The target is an SCP-2 sterol transfer family protein from Marinospirillum, or possibly one domain of it. The site considered here is a largely helical surface formed mostly by the C-terminal part of the chain, and the binder is a 125-residue nanobody.

Target sequence: MLKLRFLLWMLGRLLKGAWRKDEAFRQKLEQQPLRFVIKTSDQRLGRSYSLQPNGIQSTSGDLDQADMKLVFNTPTEAWQTLTSKDKNAFMRAIQEGAVKVEGDYKQLFHLQGLMKHLKV

Starting nanobody sequence: EVQLVESGGGLVQPGGSLRLSCAASGVTSSTGYMGWFRQAPGKGREFVATHGRSGSESRTNYADSVKGRFTISRDNAGNSVYLQMNSLRAEDTAVYYCLFNEPDDSSPFGTDTYWGQGTQVTVSS

Folding the sequences together gives this model.
């Protein structure tokens, strides 16, 4: 649980870094802003992200104004999916039901494109 | 450049069948995910079916609302995907979009996603 909480906080920092350093990232947000949540189904852990052309905000918890939410069955499955080196890990998690998408699936794929800009 | 072209939509009566096709050009890998999503008026784009390949293994998944009625398949080269739609209902009326999702080696979460232009399916008596 603590590892996942740190990972979700680090994601917010990586998004802020991309926004500051990567013009293509900012241009994608100009075309389509994104608000999303990552959480566990037991609601013990979650984080909200607002990706706007003018900046990135990240807040612990599940804020209601998200365009889409990623709901992992367990913290372990979330950790394994989000830290996997397998390039198919996330789509496999969706296909196997380890994560459920609430909201518009178009927004999920928008997020995946934005994630290409993160340097790790 | 990846391009996706859907075909096979049309007007059909309840209980009828349609087969959608999607041809991808410019793809660099047969191991990406392909699938079908749909959007009814006033709604967000929703999942219908996916076909994923990893090496020699393939996996399919369906939305609960279409299980048992729709079948996704993919040609041997992996460049085309098909959706056989049987026992069609009025609630299946939507624009159907083909998707190709190509994983990025540098990130487990980042992918390139490509959409087709959409093909209209209308189920009406």
């Amino acid at each position: 649980m603590l590892k996942l909480r740190f990972l979700l906080w680090m994601l917010g920092r990586l998004l802020k870094g991309a926004w500051r350093k990567d013009e293509a990232f900012r241009q994608k947000l100009e075309q389509q802003p994104l608000r999303f949540v990552i959480k566990t189904s037991d609601q013990r852990l979650g984080r909200s992200y607002s990706l706007q052309p003018n900046g990135i905000q990240s807040t612990s918890g599940d804020l209601d104004q998200a365009d889409m939410k990623l709901v992992f069955n367990t913290p372990t499955e979330a950790w394994q999916t989000l830290t996997s080196k397998d390039k198919n890990a996330f789509m496999r998690a969706i296909q196997e039901g380890a994560v459920k998408v609430e909201g518009d699936y178009k927004q999920l794929f928008h997020l995946q494109g934005l994630m290409k800009h993160l340097k790790v | 450049e990846v391009q996706l072209v859907e075909s096979g939509g049309g007007l059909v009566q309840p209980g009828g069948s349609l087969r959608l096709s999607c041809a991808a050009s410019g793809v660099t890998s047969s191991t990406g995910y392909m699938g079908w999503f749909r959007q009814a008026p006033g709604k967000g784009r929703e999942f219908v079916a996916t076909h994923g390949r990893s090496g020699s293994e393939s996996r399919t998944n369906y939305a609960d609302s279409v299980k048992g009625r729709f079948t996704i398949s993919r040609d041997n080269a992996g460049n085309s995907v098909y959706l056989q739609m049987n026992s069609l209902r009025a609630e299946d009326t939507a624009v159907y979009y083909c998707l190709f999702n190509e994983p990025d080696d540098s990130s487990p979460f980042g992918t390139d996603t490509y959409w087709g232009q959409g093909t209209q399916v209308t189920v009406s008596s």

Numbering runs sequentially along each chain and follows no antibody scheme. All structures and binding effects here are computed predictions, not measurements. Each round makes substitutions in the parent, the best design so far, and is judged against it.

## Round 1: Y33V/N101F

Y33V shrinks an aromatic residue in CDR1, and N101F adds one in CDR3. The starting design has no reliable pose, so neither old residue has known contacts. The predicted verdict is an impaired binder. The variant also lacks a reliable pose, leaving no structural explanation, and the parent stays.

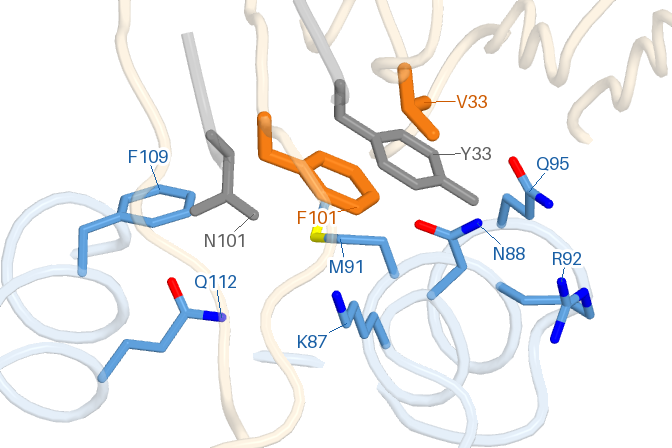
Y33V/N101F near target M91, Q95 and F109, with old side chains gray, new ones orange and target residues blue. Throughout, dashed lines are the polar contacts of just the one model drawn; only those that persist from model to model count as bonds in the text.

## Round 2: T113G

T113G removes a CDR3 side chain whose contacts are likewise unknown. The predicted effect on binding is negative. No dependable pose emerges to show why, and threonine is kept.

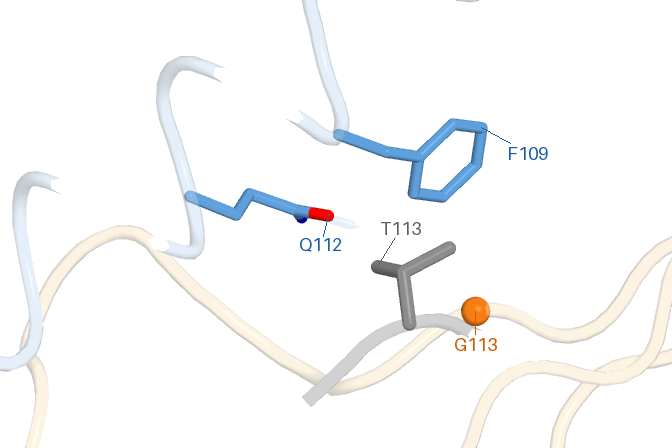
T113G near target F109 and Q112.

## Round 3: T31N/T111S

This round replaces threonines in CDR1 and CDR3, neither with assignable contacts. Looking at T31N/T111S, the computed verdict is favorable, and the variant becomes the parent. A pose now appears, in which binder S111 rests against target Q112 and hydrogen-bonds to it, including backbone to backbone. Binder N31 makes no consistent contact. The link to Q112 may help anchor CDR3, but the two substitutions cannot be credited separately.

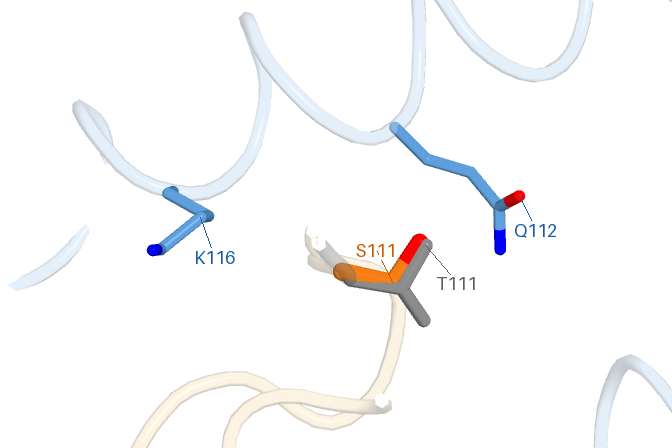
T111S with target Q112 and K116.

## Round 4: G52L

Binder G52, in CDR2, only grazes target Q95. Introducing G52L raises the predicted affinity, and it is carried forward. The leucine merely brushes target N88, so contacts do little to explain the gain. It may help by restricting a flexible loop.

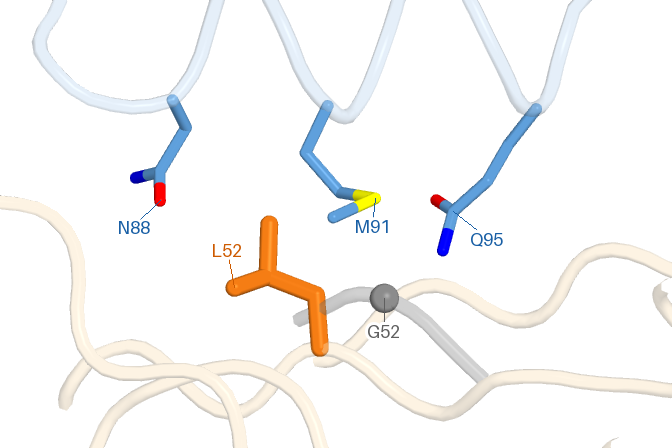
G52L with target N88, M91 and Q95.

## Round 5: L99T/S107Q/P108W

These CDR3 residues all touch the target lightly: L99 at target F109, S107 at target M115 and P108 at target L82. The modelled verdict on L99T/S107Q/P108W is an improved binder, and the new parent.

Binder W108 packs against target L7, L11, L14, L82, M115 and L118, while T99 and Q107 make only glancing contacts. The pose shifts, bringing binder Y33 against target Y105 and F109, and binder F37 against target K106. Losses include binder T50's hydrogen bond to target Q95 and binder R59's salt bridge to target E96. Burying a large indole among nonpolar side chains plausibly outweighs these, although P108W is not tested alone.

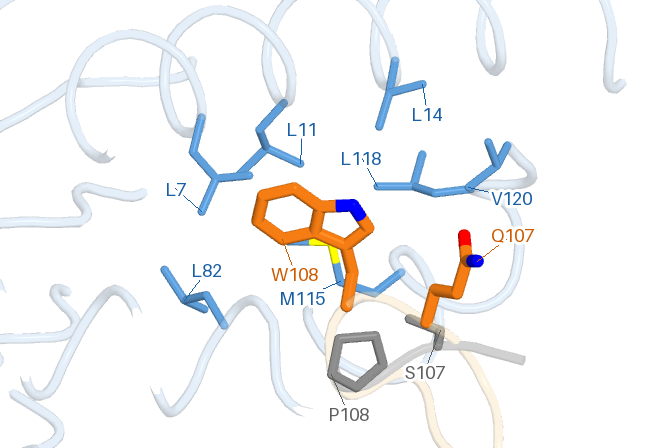
P108W and S107Q with target L7, L11, L14, L82, M115 and L118.

## Round 6: Y33H/T50S/F109L

Each substitution trims a packing residue. Binder Y33 lies against target M91, Y105 and F109, binder T50 against target Y105, and binder F109 among target L70, L82, F90, L111 and M115. The predicted effect of Y33H/T50S/F109L is strongly negative, and the parent stands. The variant has no reliable pose. Losing nonpolar surface in several places is a likely cause, but the blame cannot be divided.

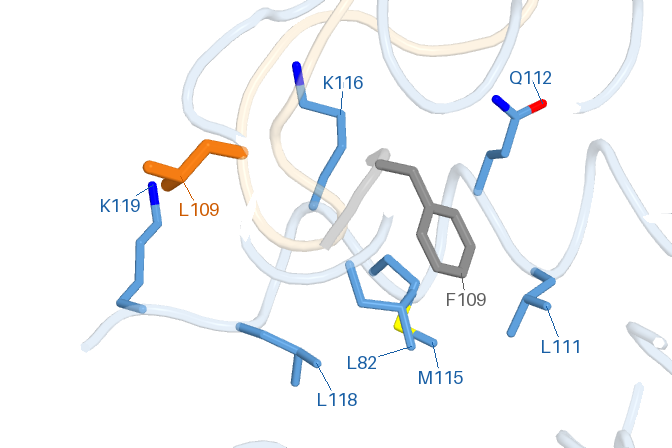
F109L overlaid on the parent's pose, near target L82, L111 and M115.

## Round 7: L52I/E57Q/G110P

In CDR2, L52 now packs against target M91 and Q95, and E57 has a backbone hydrogen bond with target Q95. In CDR3, G110 skims target Q112, M115 and K116. Looking at L52I/E57Q/G110P, the predicted verdict is highly unfavorable, so all are dropped. The binder docks differently, with I52 against target E96, Q57 lacking a steady partner and P110 grazing target D86 and K87. Proline's constrained backbone may distort CDR3, though the CDR2 changes could also contribute.

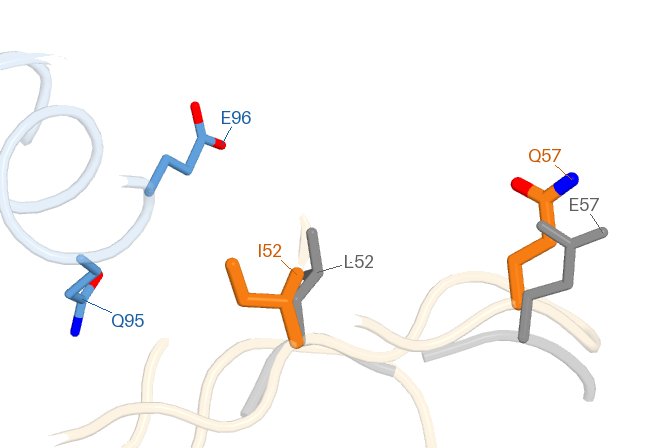
L52I/E57Q near target Q95 and E96, with the parent overlaid on the variant's pose.

## Round 8: Y33K

Y33K replaces the CDR1 ring that lies against target M91, Y105 and F109. Introducing it sharply lowers the predicted affinity, and tyrosine stays. No trustworthy pose remains. A flexible, charged lysine is probably a poor replacement for a flat ring on this methionine and aromatic surface.

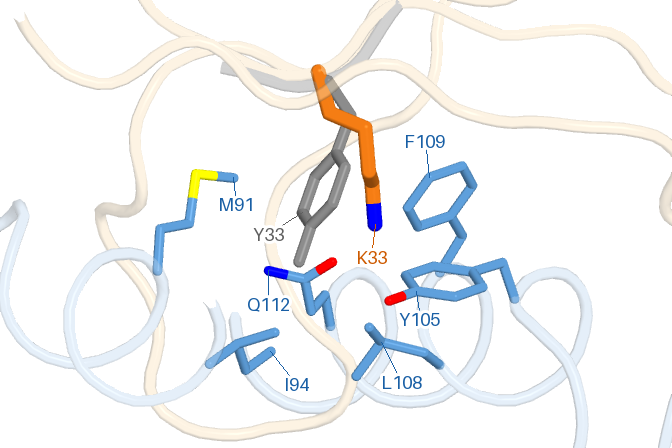
Y33K overlaid on the parent's pose, near target M91, Y105 and F109.

## Round 9: F109M/G110N

Binder F109 sits in the hydrophobic pocket around target F90 and L111, and binder G110 lightly touches target Q112, M115 and K116. The computed verdict on F109M/G110N is a severely impaired binder, which is discarded. In its altered pose, M109 has no consistent contact and N110 just reaches target D86 and K87. Methionine may fill the pocket less well than a rigid ring, or the loop may need its glycine.

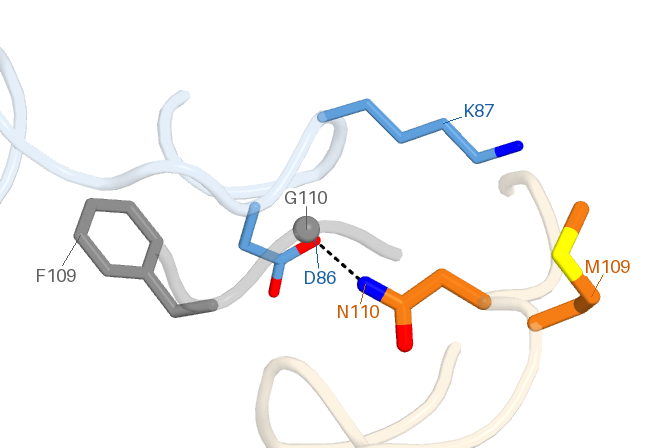
F109M/G110N near target D86 and K87, with the parent overlaid on the variant's pose.

## Round 10: F109R/G110N

The same pocket-filling phenylalanine becomes arginine, and the lightly contacting glycine again becomes asparagine. The predicted effect of F109R/G110N is strongly negative, leaving the parent unchanged. No reliable pose is found. Burying a charge among leucines should be costly, but G110N, shared with the previous round, could account for both results.

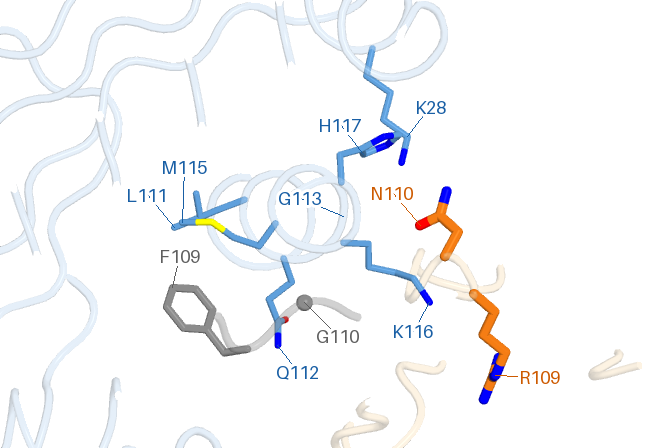
F109R/G110N overlaid on the parent's pose, near target L111, Q112, M115 and K116.

## Round 11: E57V

Binder E57 meets target Q95 through a backbone hydrogen bond. Looking at E57V, the modelled verdict is highly unfavorable, and glutamate is retained. The pose is no longer dependable. A backbone bond needs no particular side chain, so the contact does not explain this well. Valine branches next to the backbone, which may disturb the shape of CDR2.

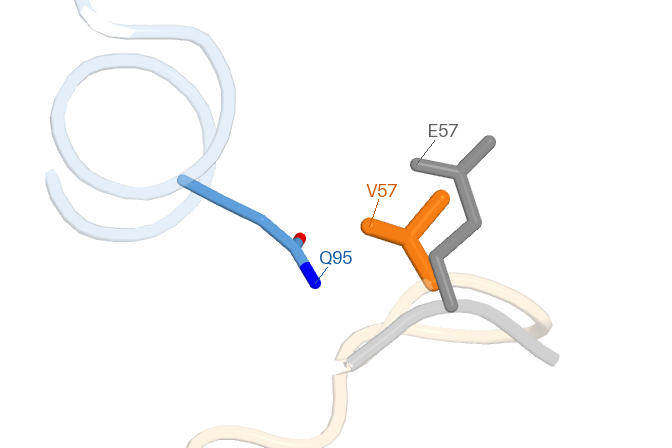
E57V overlaid on the parent's pose, beside target Q95.

## Round 12: N101G/S111Y/D112E

In CDR3, N101 packs against target F109 and hydrogen-bonds to target Q112. Binder S111 pairs its backbone with target Q112 and G113, and binder D112 forms a salt bridge with target K116. Introducing N101G/S111Y/D112E greatly lowers the predicted affinity, and the set is rejected. There is no reliable pose. Deleting one side chain and enlarging two others could upset this polar network in several ways.

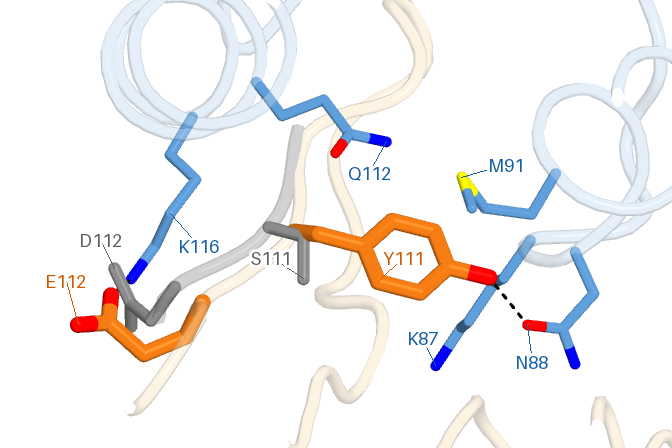
S111Y and D112E near target K87, Q112 and K116.

## Round 13: Y33V/G110D

Binder Y33 covers target M91, Y105 and F109, while binder G110 skims target Q112, M115 and K116. The predicted verdict on Y33V/G110D is a much impaired binder, so the parent holds. Again no credible pose results. Valine probably cannot span the surface that tyrosine covers, and aspartate may strain the loop; either could be enough.

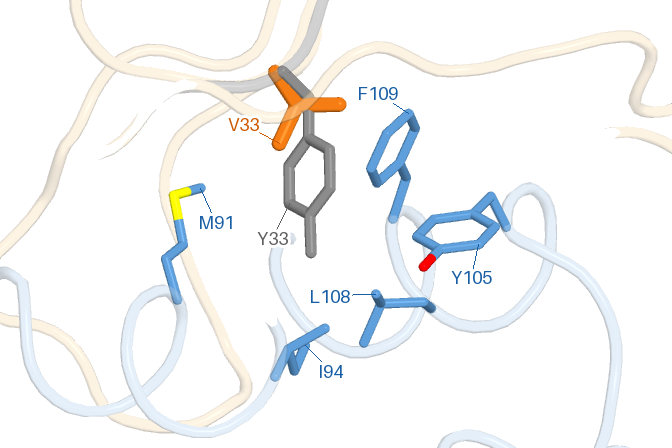
Y33V overlaid on the parent's pose, near target M91, Y105 and F109.

## Round 14: S111Y

S111Y now comes alone, replacing the serine whose backbone bonds to target Q112 and G113. Its computed effect on binding is strongly negative, and it is dropped. With no reliable pose to inspect, the likeliest reading is that a bulky ring cannot fit where the two backbones approach so closely. This substitution could by itself explain round 12.

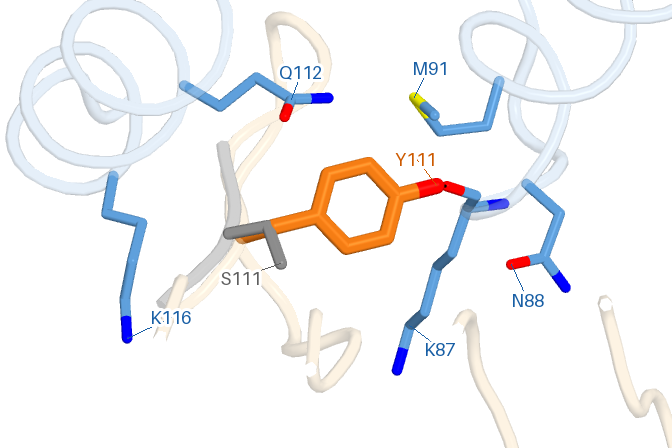
S111Y near target M91, Q112 and K116.

## Round 15: G32N

Binder G32, in CDR1, makes only faint contact with target M91. Looking at G32N, the predicted verdict is favorable, and the variant becomes the parent. N32 touches M91 just as faintly, but binder N31 now packs against target N88 and binder S54 against target Q95. The backbone hydrogen bond to Q95 passes from binder E57 to S58, and binder F37 loses contact with target Y105. The benefit seems indirect, perhaps a better seating of CDR1 and CDR2.

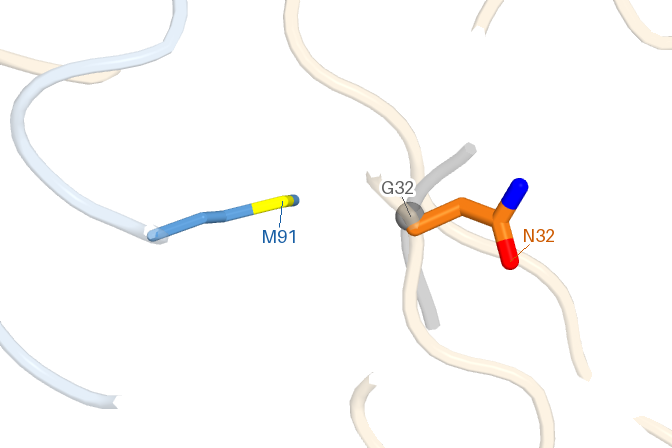
G32N beside target M91.

## Round 16: G110N

G110N by itself replaces the glycine that skims target Q112, M115 and K116. Introducing it steeply lowers the predicted affinity, and glycine stays. The variant has no dependable pose. Every variant replacing this glycine fares badly, suggesting a tight space or a backbone shape that only glycine suits. Rounds 9 and 10 therefore say little about binder position 109 itself.

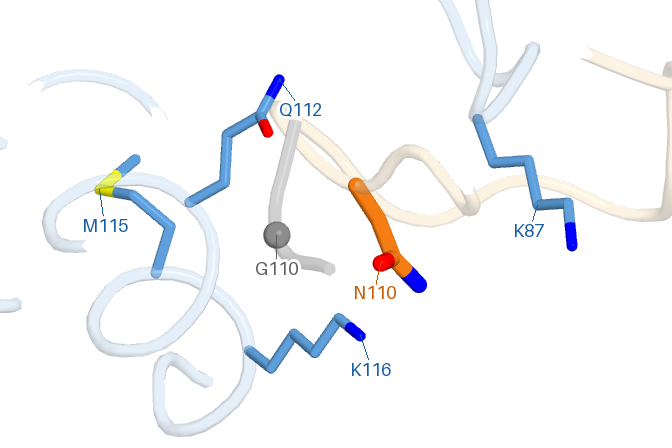
G110N near target Q112, M115 and K116.

## Round 17: E57L/S111V

Binder E57 now packs against target Q95, while binder S111 rests on target Q112 and pairs with the backbone of Q112 and G113. The predicted verdict on E57L/S111V is an improved binder, and both are kept.

L57 still packs against Q95, and V111 retains the packing and backbone bond to Q112, though not the bond to G113. Elsewhere, binder N31 gains contact with target M91, and binder D104 trades its salt bridge to target K116 for packing. Leucine, unlike valine at 57, branches away from the backbone, and valine at 111 is far smaller than tyrosine. Both may add nonpolar contact without crowding, but their contributions are not separated.

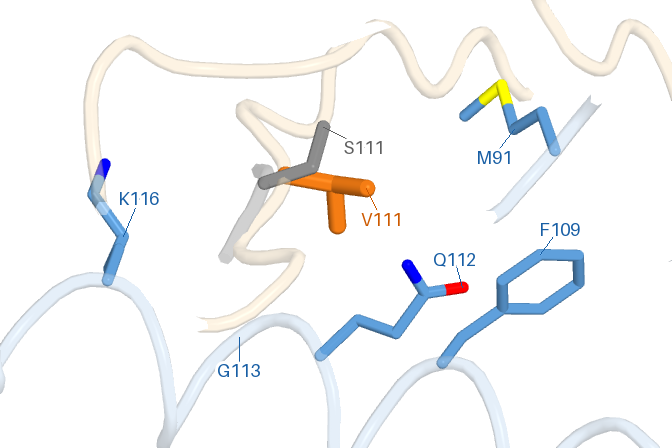
S111V with target Q112, G113 and K116.

## What the target wants

The round 17 design is the best overall, with a confidently modelled interface and much better predicted binding than the start. It carries T31N/G32N/G52L/E57L/L99T/S107Q/P108W/T111V.

Final nanobody sequence: EVQLVESGGGLVQPGGSLRLSCAASGVTSSNNYMGWFRQAPGKGREFVATHLRSGSLSRTNYADSVKGRFTISRDNAGNSVYLQMNSLRAEDTAVYYCTFNEPDDSQWFGVDTYWGQGTQVTVSS

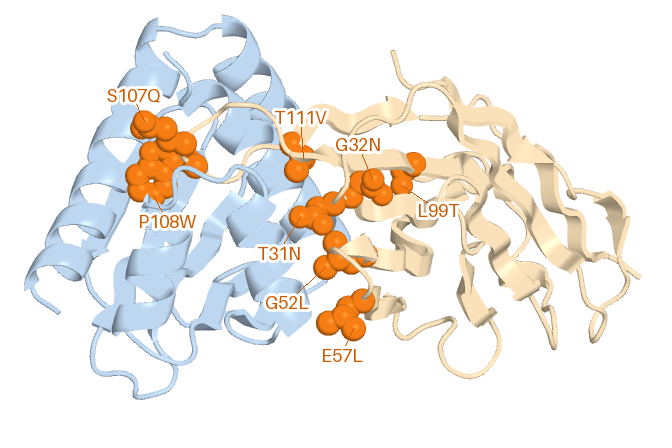
The final complex, with the target pale blue, the binder pale orange and side chains that differ from the start as orange spheres.

The predictions favor large aromatic residues at the tip of CDR3. Binder W108 lies against target L7, L11, L14, M115 and L118, and binder F109 among target L70, L82, F90, L111 and M115. They also favor glycine at binder 110 and a compact residue at 111, whose backbone pairs with target Q112. Acidic residues flank this core, with binder D105 bridging to target K87 and K119, and binder D112 to target K116.

A second patch, target M91, Y105 and F109, suits the ring of binder Y33, supported by binder F37, F47 and T50. Beside it, the models favor leucines at binder 52 and 57 against target Q95, and asparagines at binder 31 and 32 near target N88 and M91.

On the binder, the predictions argue against lysine at 33, valine at 57, tyrosine at 111 and replacing G110. Smaller residues at 33, and smaller or charged ones at 109, also look risky, though these appear only alongside other substitutions.